# Nanobody design against an archaeal sirohydrochlorin cobaltochelatase

Target, sirohydrochlorin cobaltochelatase: MKRGFLLIDRGSREREASEELEIICNAVKAKGDYVFTEYCFLEVEPPYIEDGIAKCLKQDIDHLTIVPYFLYTG

Starting nanobody, numbered sequentially along the chain: QVQLQESGGGLVQAGGSLRLSCAASGTILSLDVMGWYRQAPGKERELVAGITSSGKLYYADSVKGRFTISRDNAKNTVYLQMNSLKPEDTAVYYCAVLKFRGGPVIDAYFYWGQGTQVTVSS

Computed backbone of the complex, before any changes:
Amino acid sequence: MKRGFLLIDRGSREREASEELEIICNAVKAKGDYVFTEYCFLEVEPPYIEDGIAKCLKQDIDHLTIVPYFLYTG
Amino acid sequence: QVQLQESGGGLVQAGGSLRLSCAASGTILSLDVMGWYRQAPGKERELVAGITSSGKLYYADSVKGRFTISRDNAKNTVYLQMNSLKPEDTAVYYCAVLKFRGGPVIDAYFYWGQGTQVTVSS
Repeated sequence: MKRGFLLIDRGSREREASEELEIICNAVKAKGDYVFTEYCFLEVEPPYIEDGIAKCLKQDIDHLTIVPYFLYTG
Repeated sequence: QVQLQESGGGLVQAGGSLRLSCAASGTILSLDVMGWYRQAPGKERELVAGITSSGKLYYADSVKGRFTISRDNAKNTVYLQMNSLKPEDTAVYYCAVLKFRGGPVIDAYFYWGQGTQVTVSS
């Protein structure tokens, strides 16, 4: 089974949200359980959810795990 | 469960047209994506077109302007109108659904049809 990972956070004008999400995505990919990792934002700044889903649709994967990170941080 | 039934494939000369249909049984949510993928011999499966029940559209660059995806929400049926067909469009075309399941972690699974052969002769 080829698995993808999509991390969703709220956008922010006041923090470097993309840098944090990139670190998380890289760590998740390094564990080897996912062939594709990506992040996107619910609001405020791109990439938005629809952009993230579109990227996932282009990948050769069978399953997608979506993590609403904003529910756990905040 | 989602079950997918494809139709409309066949042999056509370059420049011609075909219309693929895919009827889905089961519950399709507004976030679920229905669409078409294709796989030519020796190549990876690639997205051709996708559509949500709310009407959001996705197209591969290679088919943009030539192919049109549409959906009949009453019938849970997705269509792919393929115009100006080229030999490089030759592939097995698969109907697909990306179906979302809720929870603290959202899982989404691809469900696939059996595929229909499209062959474009020069």

Every structure and every effect on binding described here comes from computation, not experiment.

## CDR3 and the target's strand

The first mutant puts valine in place of the binder's Pro104 and arginine in place of Tyr109, and the predicted verdict is affinity-neutral. Val104 keeps the backbone hydrogen bond to target Tyr72 and adds nonpolar contact with it, while Arg109 only grazes target His63, where the tyrosine rested. Gain and loss may cancel. The starting design remains the baseline.

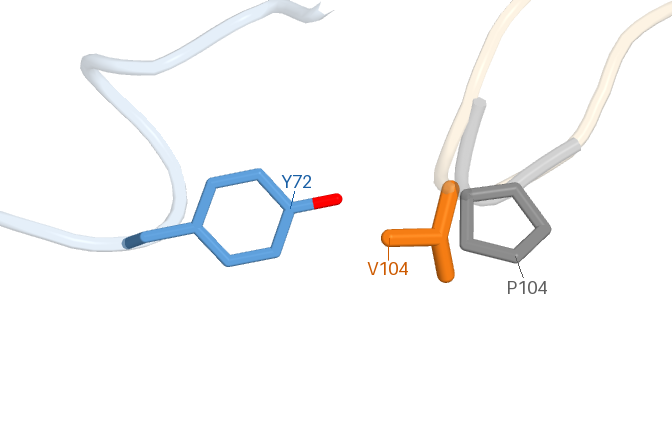
Valine in place of Pro104 near target Tyr72, with the old side chain gray, the new one orange and target residues blue. Here and below, any dashes link polar atoms that lie close in one sampled model; the discussion ignores those that don't recur across predictions.

As for valine in place of Phe100, tryptophan in place of Pro104 and valine in place of Phe110, the binder is expected to bind worse. Its placement becomes uncertain. In the baseline, Phe100 lies against target Ile53 and Ile66, and Phe110 against target Leu57, Ile61 and Asp62. Shrinking both rings could leave hydrophobic surface uncovered, though the bulky tryptophan may also contribute.

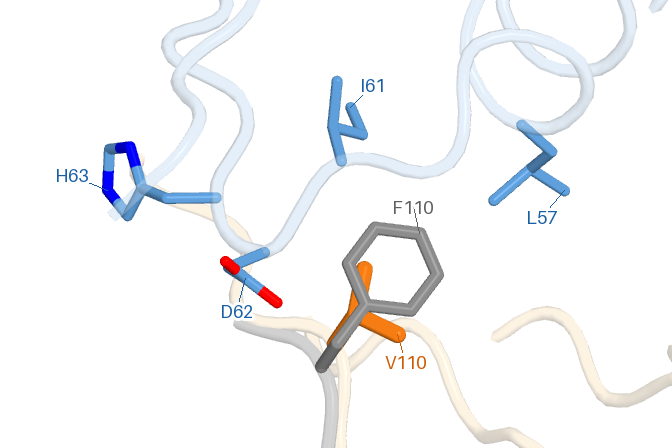
Valine in place of Phe110, with target Leu57, Ile61, Asp62 and His63.

With threonine in place of Ala108, leucine in place of Tyr109 and tyrosine in place of Phe110, the binder is predicted to rank below the baseline. No reliable complex emerges. Ala108 and Phe110 hydrogen-bond to the backbone of target Leu64 and Asp62, as in paired β-strands, and a branched side chain or an added hydroxyl may fit poorly there.

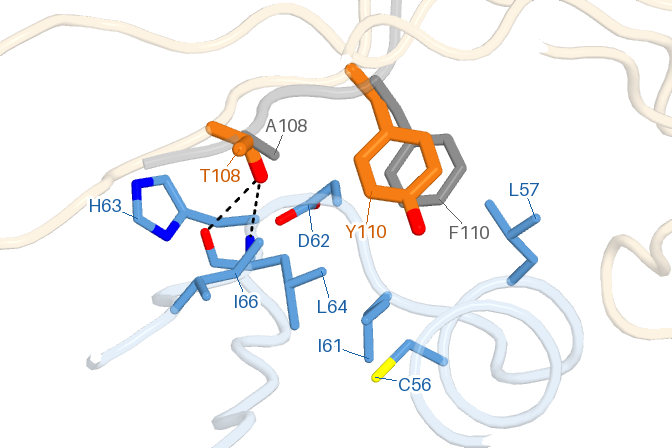
Tyrosine in place of Phe110 and threonine in place of Ala108, with target Leu57, Ile61, Asp62 and Leu64.

Under proline in place of Phe100, predicted affinity goes up. The contacts do not explain this: the proline has no lasting contact with the target, and Pro104 loses its hydrogen bond to target Tyr72. Proline restricts the backbone and may help shape the loop. This mutant becomes the baseline.

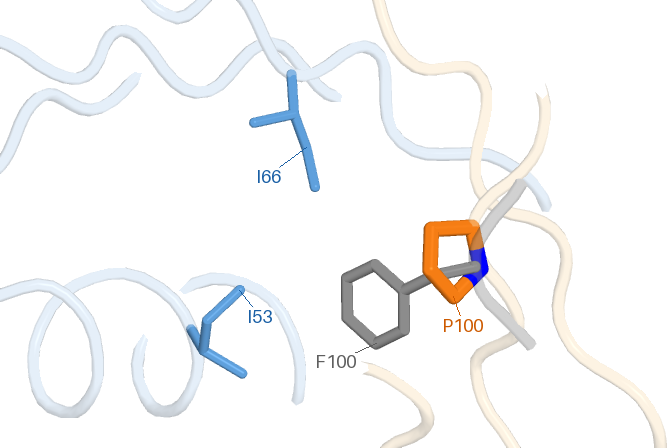
Proline in place of Phe100, with target Ile53 and Ile66.

## CDR2 and the length of CDR3

Glycine in place of Ser53, together with isoleucine in place of Val105, is computed to enhance affinity. Binder position 53 makes no consistent target contact in either form. Ile105 brushes target Thr65, Ile66, Val67 and Tyr72, as valine did, and also reaches Pro68. A longer hydrophobic side chain may suit that surface, but the two effects cannot be separated. Both mutations join the baseline.

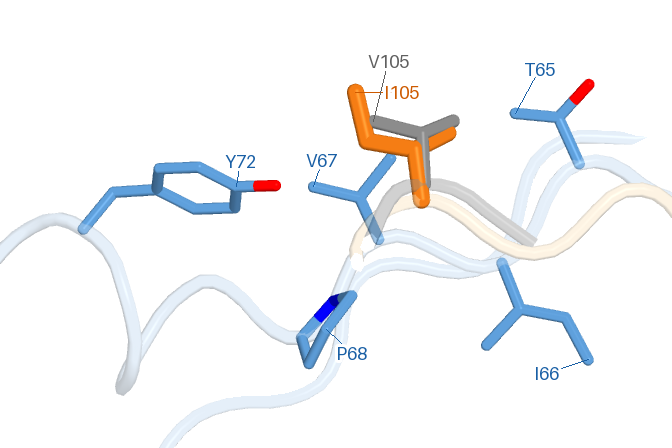
Isoleucine in place of Val105, with target Thr65 to Pro68 and Tyr72.

The likely effect of glycine in place of Leu98, alanine in place of Pro104 and proline in place of Ala108 is that predicted binding gets much weaker. The complex is too uncertain to yield new contacts. Proline lacks an amide hydrogen, so it could break the backbone pairing with target Leu64, while the other mutations may loosen the loop.

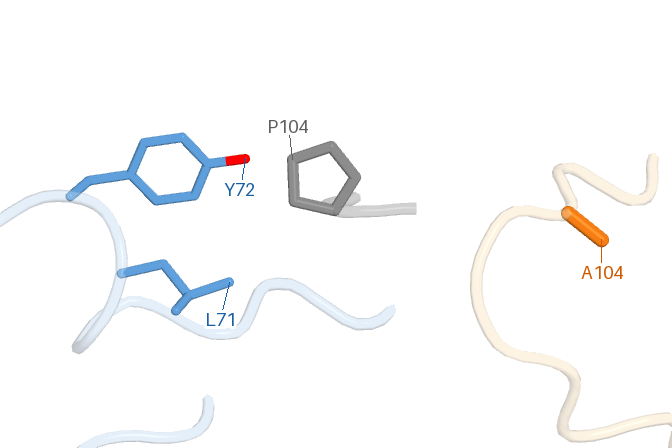
Alanine in place of Pro104, laid onto the earlier design's pose, with target Leu71 and Tyr72.

Valine in place of Tyr58 comes out as affinity-neutral in the prediction. In this baseline, the binder's tyrosine leans on target Lys58 and hydrogen-bonds to it, whereas valine sits against target Ala54. The exchange appears even, and the tyrosine stays.

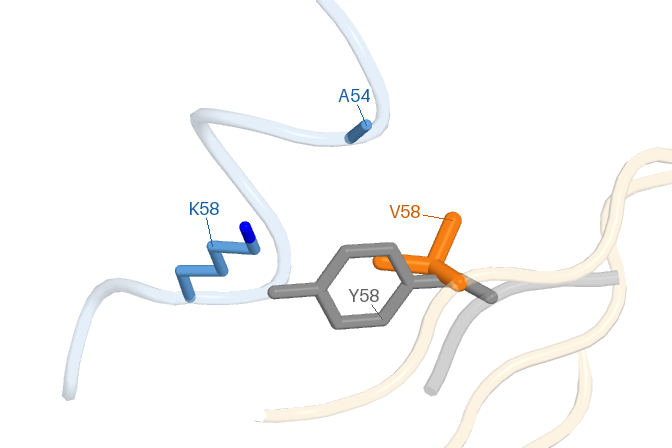
Valine in place of Tyr58, with target Ala54 and Lys58.

As for isoleucine in place of Pro104, threonine in place of Ile106 and serine in place of Ala108, the modelled binder ends up binding far worse. It has no dependable placement. Ile106 and Ala108 touch target Ile66 and Leu64 and pair with their backbone, so hydroxyl groups here may be poorly matched to hydrophobic neighbors.

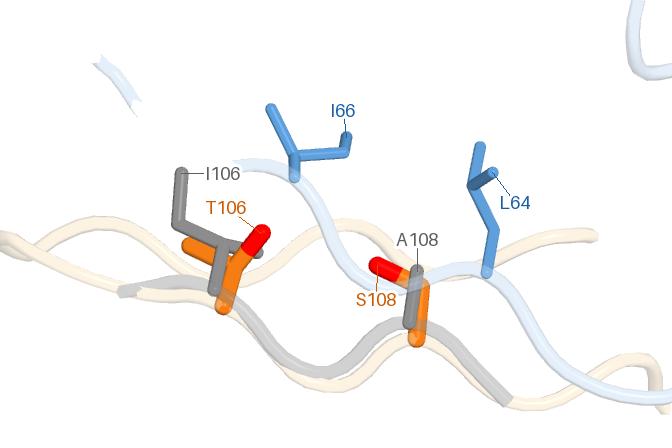
Serine in place of Ala108 and threonine in place of Ile106, with target Leu64 and Ile66.

With glutamine in place of Tyr58 and proline in place of Leu98, the binder is predicted to rank far below the baseline. Its position is unresolved. Leu98 only skims target Leu57 and Leu64, but proline could distort the base of CDR3. Since position 58 tolerates valine, the proline is the likelier cause, though unproven.

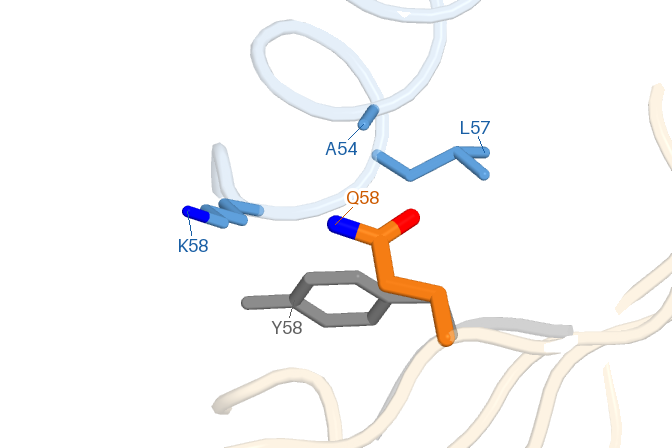
Glutamine in place of Tyr58, laid onto the earlier design's pose, with target Ala54, Leu57 and Lys58.

Under lysine in place of Leu98 and valine in place of Ile105, computed affinity drops sharply. The model settles on no clear arrangement. Valine was compatible with earlier designs, so suspicion falls on the lysine, which could bring a charge close to target Leu57 and Leu64.

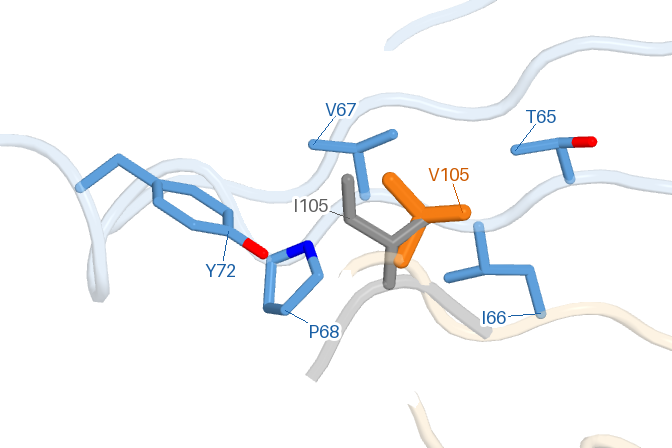
Valine in place of Ile105, with target Thr65 to Pro68 and Tyr72.

Threonine in place of Ile106, combined with asparagine in place of Phe110, is predicted to reduce affinity greatly. The docking is again unreliable. Both mutations make hydrophobic side chains smaller and more polar, plausibly weakening the hold on target Ile66 at one end of the paired strand and on Leu57 and Ile61 at the other.

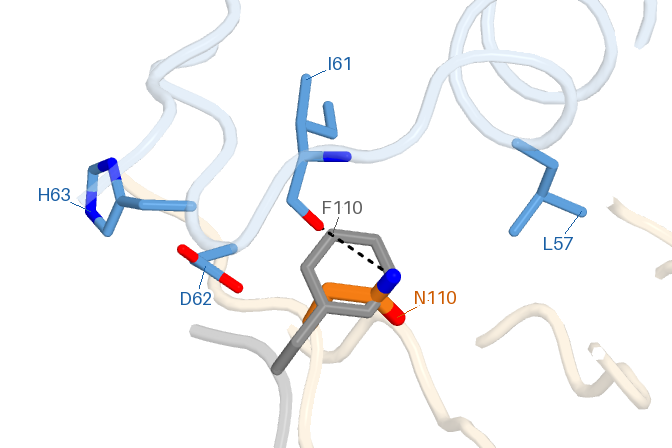
Asparagine in place of Phe110, with target Leu57, Ile61, Asp62 and His63.

The expected effect of glutamine in place of Leu98, arginine in place of Ile106 and proline in place of Phe110 is that binding gets far weaker. No trustworthy structure results. Arginine would set a charge beside target Ile66, and proline removes the aromatic ring and may disrupt pairing with target Asp62. The mutations' individual shares are unknown.

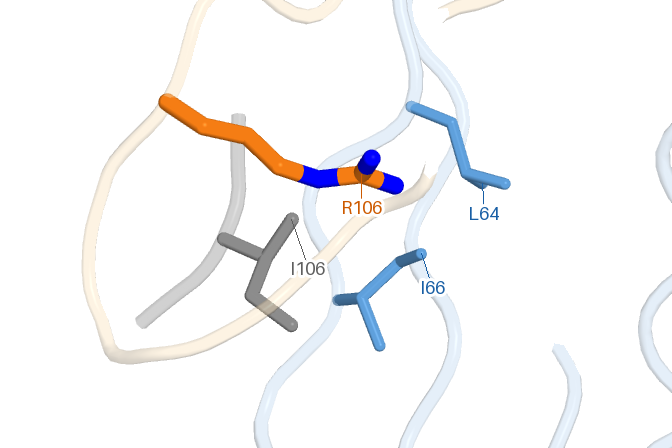
Arginine in place of Ile106, laid onto the earlier design's pose, with target Leu64 and Ile66.

## The target's helix and the strand beside it

Glutamate in place of Lys56 is classed by the prediction as affinity-neutral. A salt bridge with target Glu50 gives way to two nearby negative charges, while binder Arg45 gains a salt bridge with target Asp60. Either that compensates or the original pair contributes little. The baseline is unchanged.

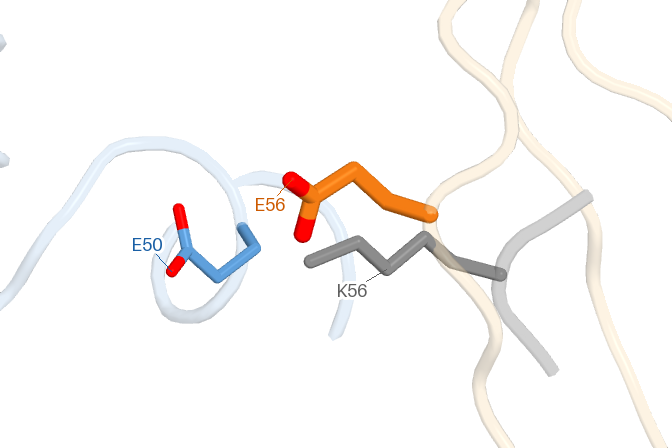
Glutamate in place of Lys56, with target Glu50.

As for lysine in place of Tyr58, methionine in place of Ile106 and valine in place of Phe110, the binder is expected to bind much worse. Its placement is uncertain. The new lysine could repel target Lys58, and the other two mutations alter the hydrophobic contacts at both ends of the paired strand.

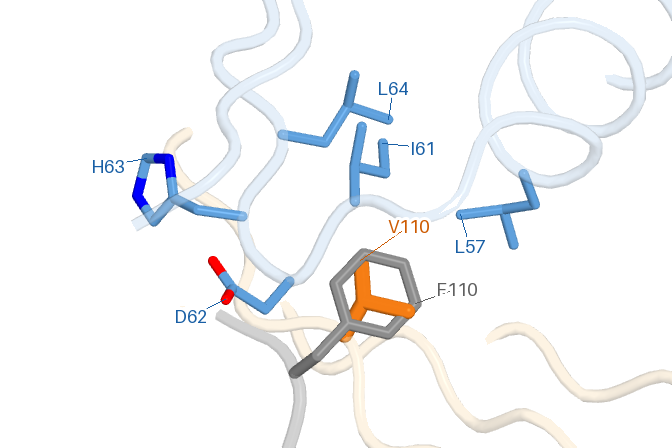
Valine in place of Phe110, with target Leu57 and Ile61 to Leu64.

With tyrosine in place of Asp107, the binder's predicted rank is alongside the baseline. The hydrogen bond to target His63 gives way to ring contacts with His63 and Thr65. Binder Tyr58 also shifts from target Lys58 toward Ala54 and Leu57. Position 107 apparently needs no charge, but the mutation is not kept.

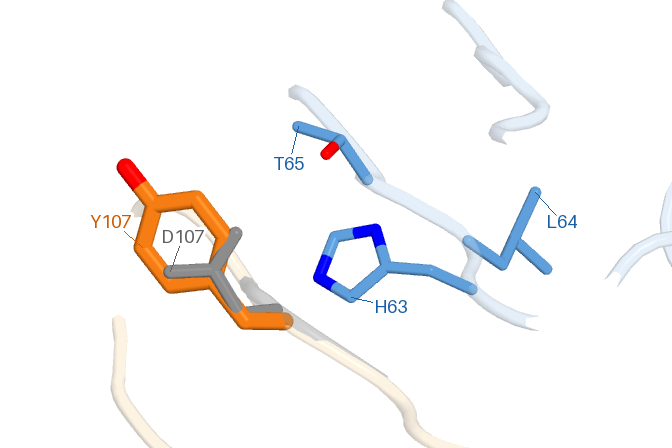
Tyrosine in place of Asp107, with target His63, Leu64 and Thr65.

Under threonine in place of Ile105, modelled affinity falls steeply. Threonine still brushes target Thr65 and Ile66 but no longer reaches Val67, Pro68 or Tyr72. Binder Pro104 and Ala108 lose their nonpolar contacts with target Tyr72 and Leu64, and gains elsewhere, including a hydrogen bond from binder Asp107 to target Thr65, do not compensate. This single mutation suggests that position 105 needs hydrophobic character despite its light contacts.

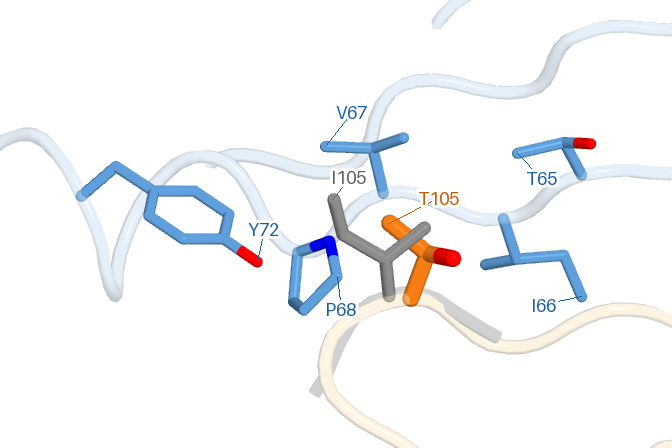
Threonine in place of Ile105, with target Thr65 to Pro68 and Tyr72.

Glycine in place of Lys56, with serine in place of Asp107, is an affinity-enhancing change in the model. Glycine gives up the salt bridge to target Glu50, while serine keeps a hydrogen bond to target His63. Binder Tyr37 and Tyr58 gain contact with target Leu57 and Ala54, so the smaller residues may let the binder settle against the helix. Neither mutation can be credited alone, and both enter the baseline.

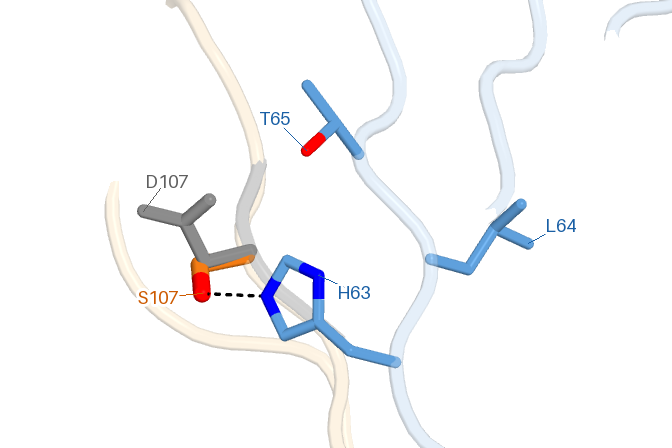
Serine in place of Asp107, with target His63, Leu64 and Thr65.

The likely effect of phenylalanine in place of Thr52 and arginine in place of Gly56 is that predicted binding gets neither stronger nor weaker. Where threonine only grazed target Ile53, Phe52 covers Glu50, Ile53 and Ala54, and Arg56 forms salt bridges with target Glu50 and Asp51. However, binder Val33, Tyr58 and Pro104 lose contact with target Leu57, Ala54 and Tyr72, respectively, which may offset the gains. The baseline stands.

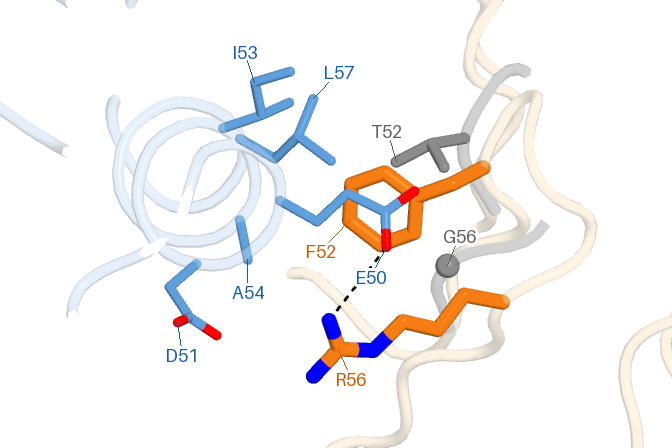
Phenylalanine in place of Thr52 and arginine in place of Gly56, with target Glu50, Asp51, Ile53, Ala54 and Leu57.

Phenylalanine in place of Thr52, arginine in place of Gly56 and valine in place of Tyr58 together earn a predicted verdict of affinity-enhancing. Phe52 now reaches target Leu57 as well, Arg56 pairs with target Asp51, and Val58 rests on target Ala54. Only the valine distinguishes this mutant from the previous one, yet it was neutral alone on an earlier baseline. It plausibly makes room for the phenylalanine to lie along the helix. All three mutations are kept.

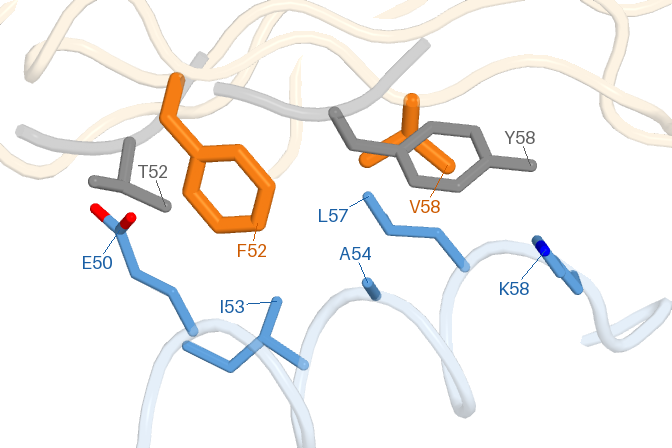
Phenylalanine in place of Thr52 and valine in place of Tyr58, with target Glu50, Ile53, Ala54, Leu57 and Lys58.

## What the target wants

This last mutant is the best design overall, predicted to bind far better than the start and with a confidently modelled interface. It carries Phe52, Gly53, Arg56, Val58, Pro100, Ile105 and Ser107.

Final sequence: QVQLQESGGGLVQAGGSLRLSCAASGTILSLDVMGWYRQAPGKERELVAGIFGSGRLVYADSVKGRFTISRDNAKNTVYLQMNSLKPEDTAVYYCAVLKPRGGPIISAYFYWGQGTQVTVSS

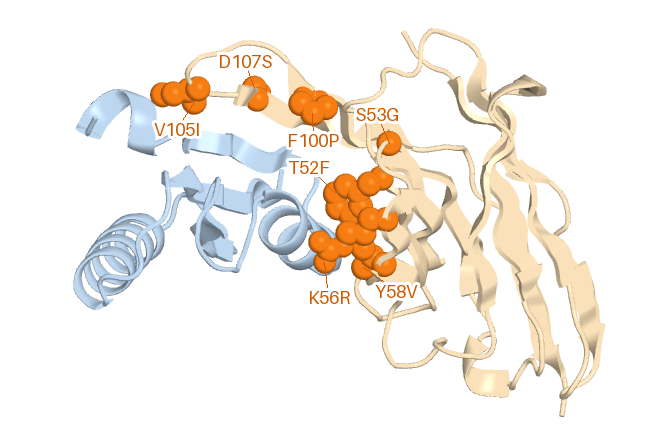
The final complex, with the target pale blue, the binder pale orange and the side chains that differ from the start as orange spheres.

The predictions favor a CDR3 that pairs as a strand with the target, joining the backbone of binder Ile106, Ala108 and Phe110 to that of target Ile66, Leu64 and Asp62. They favor hydrophobic side chains at 105 and 106, a small one at 108, phenylalanine at 110 and proline at 100. Position 107, facing target His63, is more permissive.

Along the target's helix, they favor an aromatic residue at binder position 52 combined with a compact one at 58. Arg56 complements the acidic end of that helix, although a positive charge there appears optional. In the framework, Tyr37 and Leu47 hold target Leu57, and Arg45 pairs with target Asp60 and Asp62; none of the three is tested by mutation.

The clearest thing to avoid is a polar residue such as threonine at 105. Every mutant that replaces Leu98, Ile106, Ala108 or Phe110 is also predicted to bind worse. Those replacements always come with other mutations, so the caution applies to the group, especially to proline, polar or charged side chains at these positions.